# Nanobody changes at the helix-and-loop site of a Pseudoalteromonas lipoprotein

This site asks a binder to do two things at once. One part is a set of helix faces where aromatic and aliphatic side chains sit among polar glutamines, so a greasy surface must also tolerate polar neighbors. The other is a loop with a proline, small polar residues and exposed backbone, which calls for both snug nonpolar contact and well-placed hydrogen bonds.

The target is a lipoprotein from Pseudoalteromonas, and the sequence shown may be only one of its domains. The binder is a nanobody. A structure prediction model produced both the complexes and the binding outcomes described here; nothing was measured.

Target sequence: MKWMMALTTVSVIGIGLACNSIYSEFKFLQSNQNVQEISSSMYESIIWHIDIYNNPTFYSKTSQYFDDELINTVEYQQLQILASKQSTPMVYINVSNKDLLQTKLHFRKVLKIKADTKLFAQQK

Starting nanobody: QVQLQESGGGLVQAGGSLKLSCTASGLTLDNYSLGWFRQIARKKREFVASIDVRSGNTNYLDSVKGRFIISRDDAKNTLYLQMNSLKPEDTAVYYCAAFEYQRIDGFLFATLYWGQGTQVTVSS

Predicted structure:
């Protein structure tokens, strides 16, 4: 009798772990179905973070993601996780009416200024 | 409504110390981050220190590391900034800030709330 209860308990735990794994994969796939370029407000939130905190790790990750001139929602989520771990929260900047192209030109200029400052510091 | 009130500012000689306090009222949030910012005359507000209330993780502006200590008292809903080895360049209006977490379009953002500010003046 006790052994059958133990086997039942193990089976329930195993089923629960398998269901949790499937649920996690389903949420990940559902998130990936919405992979798109981030909004102007999200670009401005990144700019604000770089300007306010001047965090080199966050800057480096941002620059890496923007190599193809586009930051997608998955990459933004990674920046958000990094910011949270460093106690430097992402702040929402509502610019929903701002043109995306103009926002990205500003974004590129901000990243270039940070790169040029580092380059000047390496020059003798 | 979240309301933040700073106190403890004043005039101090270089090398001296001050302890700023920020009392919060109207807080209904179970999770937020707290921080200190400052505005040096005619400049943009800049980050000084933050603390994540869930993890206790802190972050500091490089120029204040080792001199300033952020802390909090949960029972009193009070945030502190201990400022040691003060320099004339630390002269600014110091603002308490609260970061209220919320999800916007599935992403975690902070809404930023400000206190009224307290003046710190460091004489040479």
């Amino acid at each position: 009798m006790k052994w059958m209860m133990a086997l039942t308990t193990v089976s329930v735990i195993g089923i629960g772990l398998a269901c949790n794994s499937i649920y996690s994969e389903f949420k990940f796939l559902q998130s990936n179905q919405n992979v798109q370029e981030i909004s102007s407000s999200m670009y401005e939130s990144i700019i604000w973070h770089i300007d306010i905190y001047n965090n080199p790790t966050f800057y480096s990750k941002t620059s890496q993601y923007f190599d193809d001139e586009l930051i997608n929602t998955v990459e933004y989520q990674q920046l958000q996780i990094l910011a949270s771990k460093q106690s430097t929260p992402m702040v929402y900047i509502n610019v929903s009416n701002k043109d995306l192209l103009q926002t990205k030109l500003h974004f590129r200029k901000v990243l270039k200024i940070k790169a040029d400052t580092k380059l000047f510091a390496q020059q003798k | 409504q979240v309301q933040l009130q700073e106190s403890g500012g004043g005039l101090v000689q270089a090398g001296g110390s001050l302890k700023l306090s920020c009392t919060a009222s109207g807080l209904t949030l179970d999770n937020y981050s707290l921080g200190w910012f400052r505005q040096i005359a005619r400049k943009k507000r800049e980050f000084v220190a933050s603390i994540d209330v869930r993890s206790g993780n802190t972050n500091y502006l490089d120029s204040v590391k080792g001199r300033f200590i952020i802390s909090r008292d949960d029972a009193k809903n009070t945030l502190y900034l201990q400022m040691n080895s003060l320099k004339p360049e630390d002269t600014a209006v110091y603002y308490c800030a609260a970061f209220e977490y919320q999800r916007i379009d599935g992403f975690l953002f902070a809404t930023l709330y400000w206190g009224q500010g307290t003046q710190v003046t460091v004489s040479s």

Residues are numbered sequentially along each chain as shown, not by an antibody scheme. On the target, the helical part of the site includes Met42, Trp48, Asp51, Ile52, Tyr53, Tyr76, Gln77 and Gln80, and the loop runs from Ser87 to Tyr92. In the starting design, the binder's CDR3 supplied most of the contacts. Phe107 sat among the helices, Phe99 and Tyr101 met Pro89, and Ala110 paired backbone to backbone with Met90 and Tyr92. In CDR2, the Ser50 side chain hydrogen-bonded to the backbone of Ser87. Framework residues Phe37 and Phe47 covered Ile52.

## p.Phe109Met

This CDR3 change replaced an aromatic ring with a flexible, nonpolar chain, and the mutant ranked about level with the starting design, which stayed the current lead. Phe109 had lain against the target's Tyr76, Met90, Val91 and Tyr92; Met109 kept only Tyr92. Methionine is still greasy, which may be why the predicted cost was negligible despite the narrower contact.

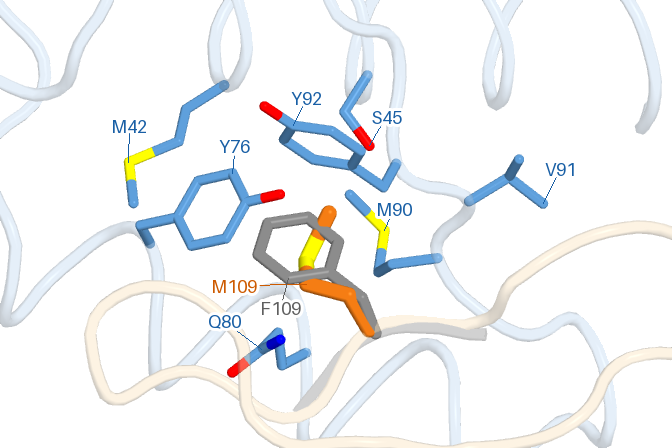
Close-up of p.Phe109Met, with the old side chain in gray, the new one in orange and target residues including Tyr76, Met90, Val91 and Tyr92 in blue. Throughout, dashed lines are the polar contacts of just the one model drawn; the text goes by what most predictions agree on, which may be fewer bonds.

## p.Tyr101Arg + p.Ala110Leu

Both changes were in CDR3, and together they made the mutant far inferior by the score; the current lead was kept. Tyr101 had rested on the target's Pro89, while Ala110 had formed backbone hydrogen bonds with Met90 and Tyr92. The model could not place either replacement reliably, so there are no new contacts to read. A charged arginine is a poor substitute for an aromatic ring against proline, and leucine is bulkier than alanine; either could have contributed, but the pair was not separated.

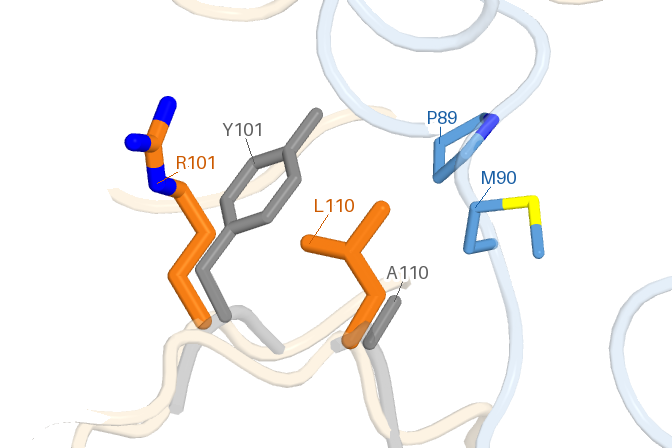
Close-up of p.Tyr101Arg and p.Ala110Leu, laid onto the earlier design's pose, with the target's Pro89 and Met90.

## p.Leu108Ile

Swapping one aliphatic residue for another in CDR3 left the mutant ranking much as before, and the current lead did not change. Leu108 had used its backbone to hydrogen-bond with the target's Gln80, and Ile108 did the same. The two side chains are alike in size and polarity, which fits the flat result.

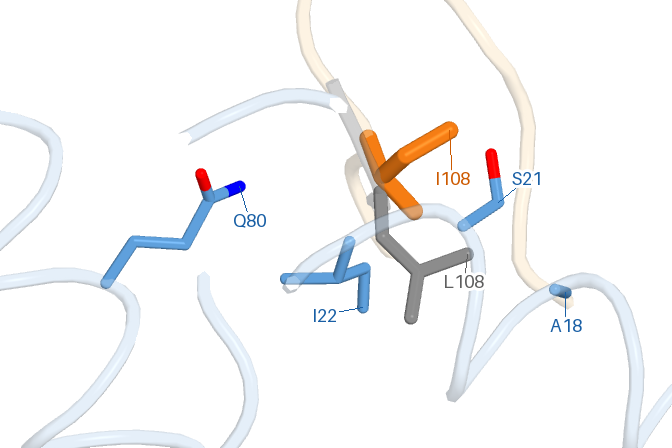
Close-up of p.Leu108Ile, with the old binder laid onto the new pose and the target's Ala18, Ser21, Ile22 and Gln80 drawn.

## p.Asp30Ser + p.Phe99Tyr

With one change in CDR1 and one in CDR3, this mutant was predicted to bind better and became the current lead. Position 30 had no steady contact with the target before or after. Phe99 had touched Pro89 and Val91; Tyr99 kept Pro89, gave up Val91 and gained a hydrogen bond to Tyr53, which the added hydroxyl makes possible. The pose also shifted. The binder's Phe47 gained a backbone pairing with Ile52 and Ala110 reached Pro89, while Phe107 lost Gln80. The new hydrogen bond may have helped, but neither change can be credited alone.

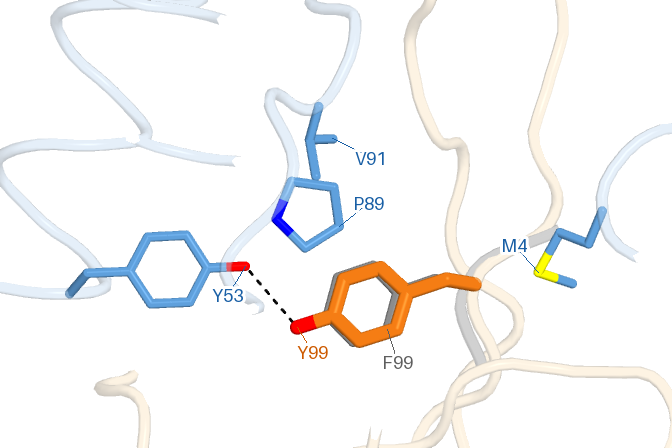
Close-up of p.Phe99Tyr, with the old binder laid onto the new pose and the target's Met4, Tyr53, Pro89 and Val91.

## p.Tyr32Phe

Removing this CDR1 hydroxyl made no real difference to predicted binding, so the current lead stood. Neither Tyr32 nor Phe32 held a steady contact with the target. A small shift in pose cost the binder's Phe107 its contact with Gln77. A side chain with no partner has little to lose, which agrees with the result.

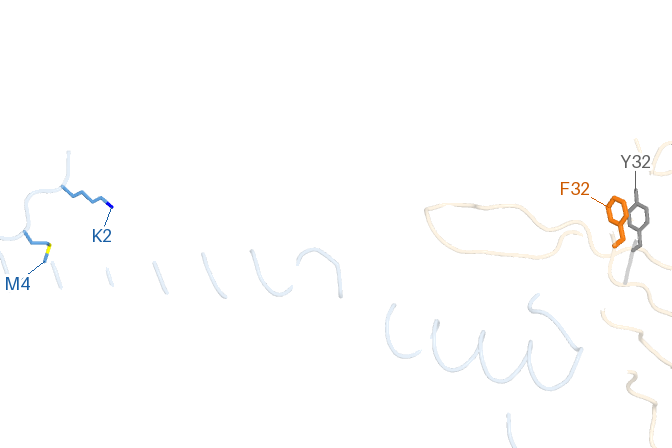
Close-up of p.Tyr32Phe, with the target's Lys2 and Met4.

## p.Asn59Ser + p.Tyr99Phe + p.Phe109Tyr + p.Leu112Pro

This mutant combined one CDR2 change with three in CDR3, including a return to the original Phe99. It ranked better and became the current lead. Tyr109 kept all of Phe109's neighbors, Tyr76, Met90, Val91 and Tyr92, and added a hydrogen bond to Tyr76. Elsewhere there were losses. Asn59 had hydrogen-bonded to the backbone of Gln86, whereas Ser59 only grazed Gln86 and Ser87. Phe99 kept Pro89 without the bond to Tyr53, and Pro112 kept Val91 but not Trp48.

The pose moved too: Phe107 regained Gln80 but lost Thr73, and Ala110 lost its backbone bond with Tyr92. Tyrosine at 109 offers both a ring and a polar group, a plausible source of gain, but the four changes were never separated.

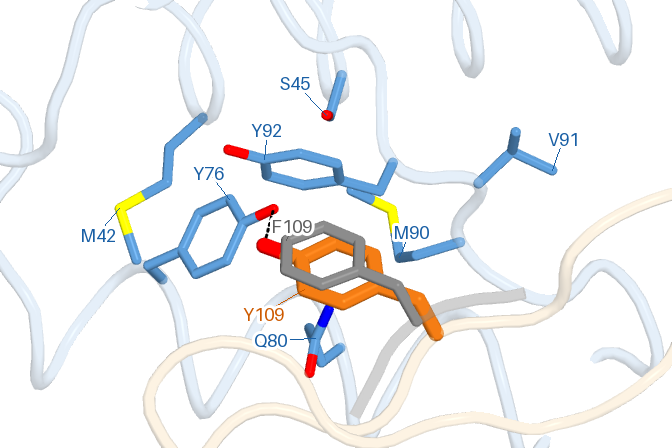
Close-up of p.Phe109Tyr, with target residues including Tyr76, Gln80, Met90, Val91 and Tyr92.

## p.Ser50Thr

Here a single methyl group was added in CDR2, and predicted binding was stronger; the mutant became the current lead. Thr50 made the same side-chain hydrogen bond to the backbone of the target's Ser87 as Ser50 had. The contacts therefore do not explain the gain. They show only that threonine keeps the hydroxyl this position was already using.

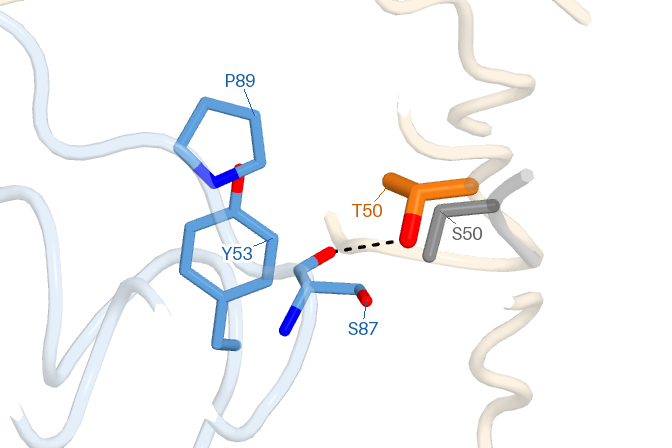
Close-up of p.Ser50Thr, with the target's Tyr53, Ser87 and Pro89.

## p.Ser33Ala + p.Phe99Met + p.Tyr101Phe + p.Tyr109Met

One CDR1 change and three in CDR3 gave a mutant that was predicted to bind worse, so the current lead was retained. Ala33, like Ser33, made no steady contact. Met99 exchanged Pro89 for Val91, while Phe101 settled on Pro89, which Tyr101 had only brushed. Met109 stayed near Tyr76, Met90 and Tyr92 but lost Val91 and the hydrogen bond to Tyr76.

The shifted pose brought new contacts, with Arg45 on Ile52, and Ala110 on Val91 and backbone-bonded to Tyr92. These did not rescue the ranking. Methionine cannot replace tyrosine's hydroxyl, a possible part of the loss, though the changes came as a group.

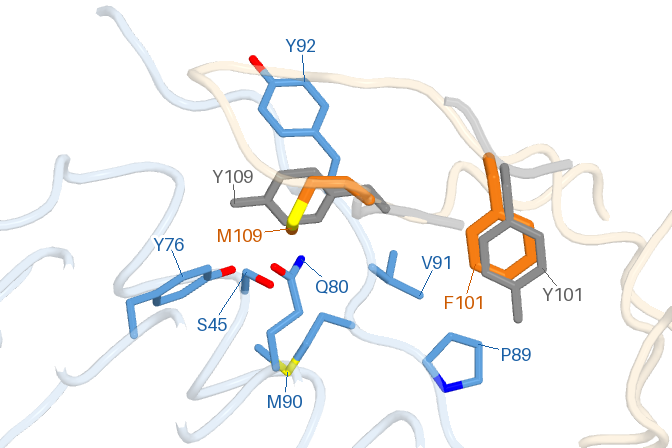
Close-up of p.Tyr101Phe and p.Tyr109Met, with target residues including Tyr76, Pro89, Met90, Val91 and Tyr92.

## p.Tyr32Phe, repeated on the newer lead

Tested again in this altered background, the CDR1 change once more left the ranking about where it was, and the current lead remained. Position 32 still had no steady target contact. The one recorded difference was that the binder's Lys44 no longer lay against Asp51. As before, the lack of a direct partner is consistent with the small effect.

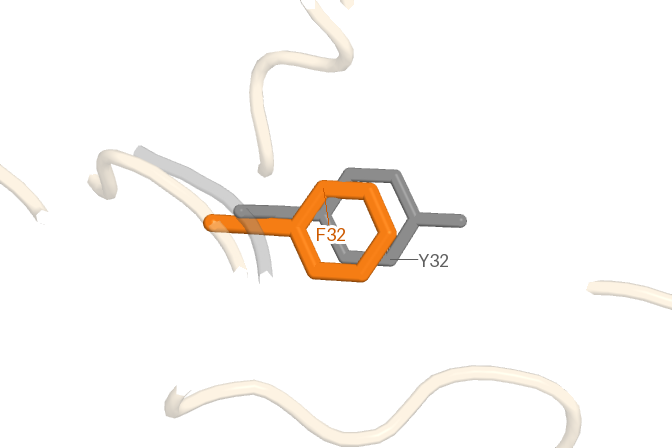
Close-up of p.Tyr32Phe in the newer background, where no target residue is close enough to be drawn.

## p.Ser59Pro + p.Phe99Trp + p.Phe107Met + p.Tyr109Pro

This mutant, with one change in CDR2 and three in CDR3, ranked far worse, and the current lead was kept. Much was at stake. Ser59 now hydrogen-bonded to the backbone of Gln86, Phe99 met Pro89, Phe107 touched Met42, Tyr76, Gln77 and Gln80, and Tyr109 combined its bond to Tyr76 with broad nonpolar contact. None of the replacements was placed with confidence. Proline lacks the side-chain hydroxyl of serine or tyrosine, so bonds at 59 and 109 could not be kept in the same way, but the collapse cannot be assigned to any one change.

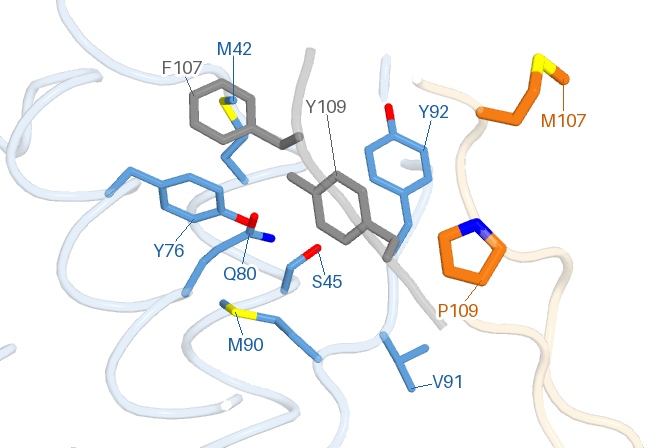
Close-up of p.Phe107Met and p.Tyr109Pro, laid onto the earlier design's pose, with target residues including Met42, Tyr76, Gln80 and Tyr92.

## p.Asn31Ile

Replacing a polar CDR1 residue with a greasy one produced no meaningful change in rank, and the current lead stayed in place. Neither Asn31 nor Ile31 had a steady contact with the target. With nothing nearby to reward or penalize the change in polarity, a neutral outcome is unsurprising.

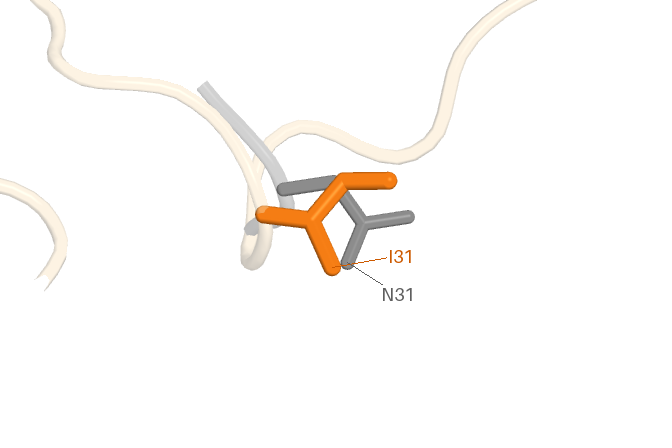
Close-up of p.Asn31Ile, where no target residue is close enough to be drawn.

## p.Tyr109Glu

Putting a negative charge at this CDR3 position left predicted binding about equal, so the current lead was not replaced. Glu109 kept the hydrogen bond to Tyr76 and added one to Gln80, but lost contact with Met90 and Val91. In the shifted pose, Arg45 reached Ile52, and Ala110 exchanged its backbone bond with Met90 for one with Tyr92. The extra polar contact may have offset the lost nonpolar contact.

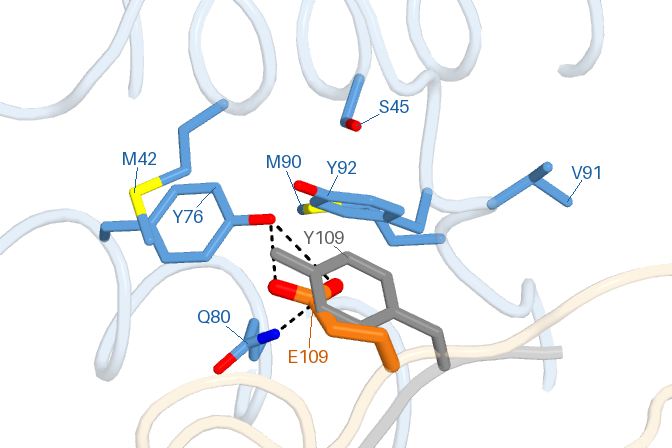
Close-up of p.Tyr109Glu, with target residues including Tyr76, Gln80, Met90, Val91 and Tyr92.

## p.Ser59Trp

This CDR2 change exchanged a small polar residue for a large aromatic one, and the mutant was inferior by the score. The current lead held. Ser59's hydrogen bond to the backbone of Gln86 disappeared, and Trp59 lay against Gln86 and Thr88 instead. Arg45 also gained Ile52, and Tyr101 gained Pro89. The added contact apparently did not repay the lost bond, although an earlier mutant had ranked better with that bond missing, alongside other changes.

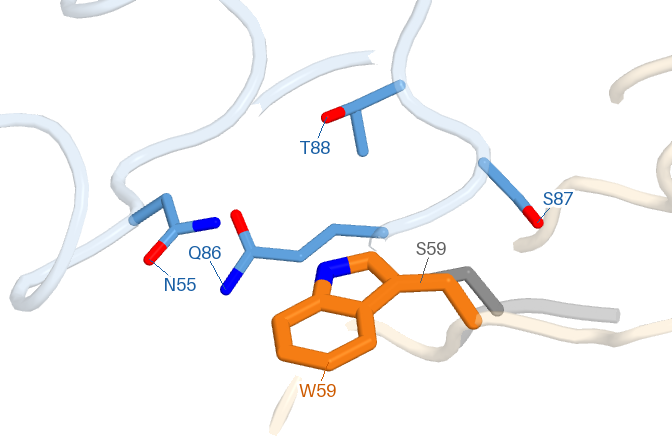
Close-up of p.Ser59Trp, with the target's Asn55, Gln86, Ser87 and Thr88.

## p.Arg103Leu + p.Leu108Asn

Both of these changes were in CDR3, and the mutant ranked worse, leaving the current lead in place. Position 103 had no steady target contact with either residue. Leu108's backbone hydrogen bond to Gln80 was lost, leaving Asn108 with only a marginal touch there. That loss may have contributed, but the two changes were not tested apart.

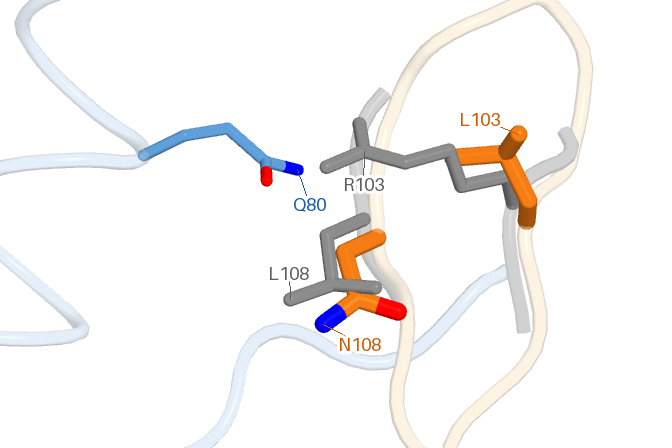
Close-up of p.Arg103Leu and p.Leu108Asn, with the target's Gln80.

## p.Asp52Leu

Replacing this charged CDR2 residue with a greasy one made predicted binding stronger, and the mutant became the current lead. Asp52 had scarcely met Ser87, whereas Leu52 settled against both Ser87 and Pro89. Ser59 gained contact with Ser87 as well. Leucine's nonpolar side chain suits proline better than a charged one, a likely reason for the gain. Leu108 lost its backbone bond to Gln80 here too, so that bond was not essential to a better ranking.

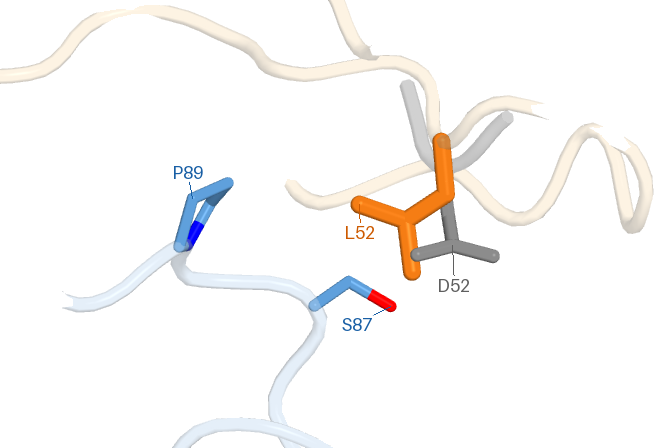
Close-up of p.Asp52Leu, with the target's Ser87 and Pro89.

## The overall best design

The p.Asp52Leu mutant was the overall best, and it ranked far better than the starting design. It differs from the start by p.Asp30Ser, p.Ser50Thr, p.Asp52Leu, p.Asn59Ser, p.Phe109Tyr and p.Leu112Pro.

Final nanobody: QVQLQESGGGLVQAGGSLKLSCTASGLTLSNYSLGWFRQIARKKREFVATILVRSGNTSYLDSVKGRFIISRDDAKNTLYLQMNSLKPEDTAVYYCAAFEYQRIDGFLYATPYWGQGTQVTVSS

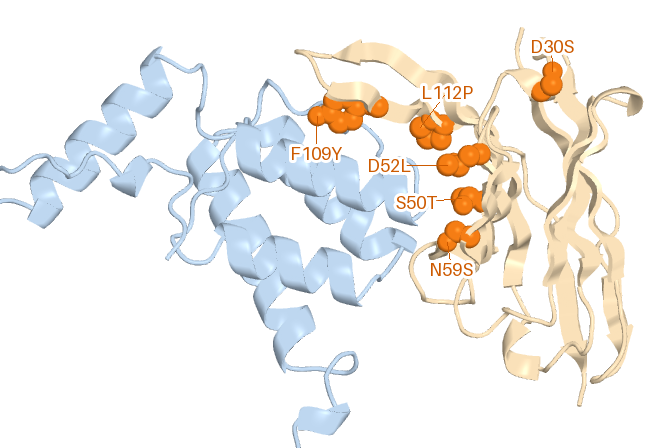
The whole final complex, with the target in pale blue, the binder in pale orange and the side chains that differ from the start as orange spheres.

## What this target wants from a binder

The predictions favor a CDR2 that meets the target's Ser87–Pro89 loop with a mixture of chemistry. The clearest lessons come from single changes: threonine at 50, which keeps a hydroxyl for the backbone of Ser87, and leucine at 52, which covers Ser87 and Pro89. At 59, small, polar serine is preferred over tryptophan.

In CDR3, Phe107 fills the contact with Met42, Tyr76, Gln77 and Gln80, and Ala110 supplies backbone pairing to the loop. Keeping both is prudent, though their replacements failed only in combinations. Position 109 is more forgiving: phenylalanine and methionine ranked alike in the first background, as did tyrosine and glutamate in a later one. Position 99 is unsettled, since both tyrosine and the return to phenylalanine appeared in improved groups. Leucine and isoleucine are interchangeable at 108.

In the framework, Phe37 and Phe47 cover Ile52 and Tyr53, and Lys44 forms a salt bridge with Asp51. These were never varied, so their value is inferred from contacts alone. CDR1 positions 31 and 32 offer little leverage.

The predictions advise against a charged residue facing Pro89 at 52, and against bulk at 59. More cautiously, they also disfavor arginine at 101 with leucine at 110, and the group that placed proline at 59 and 109.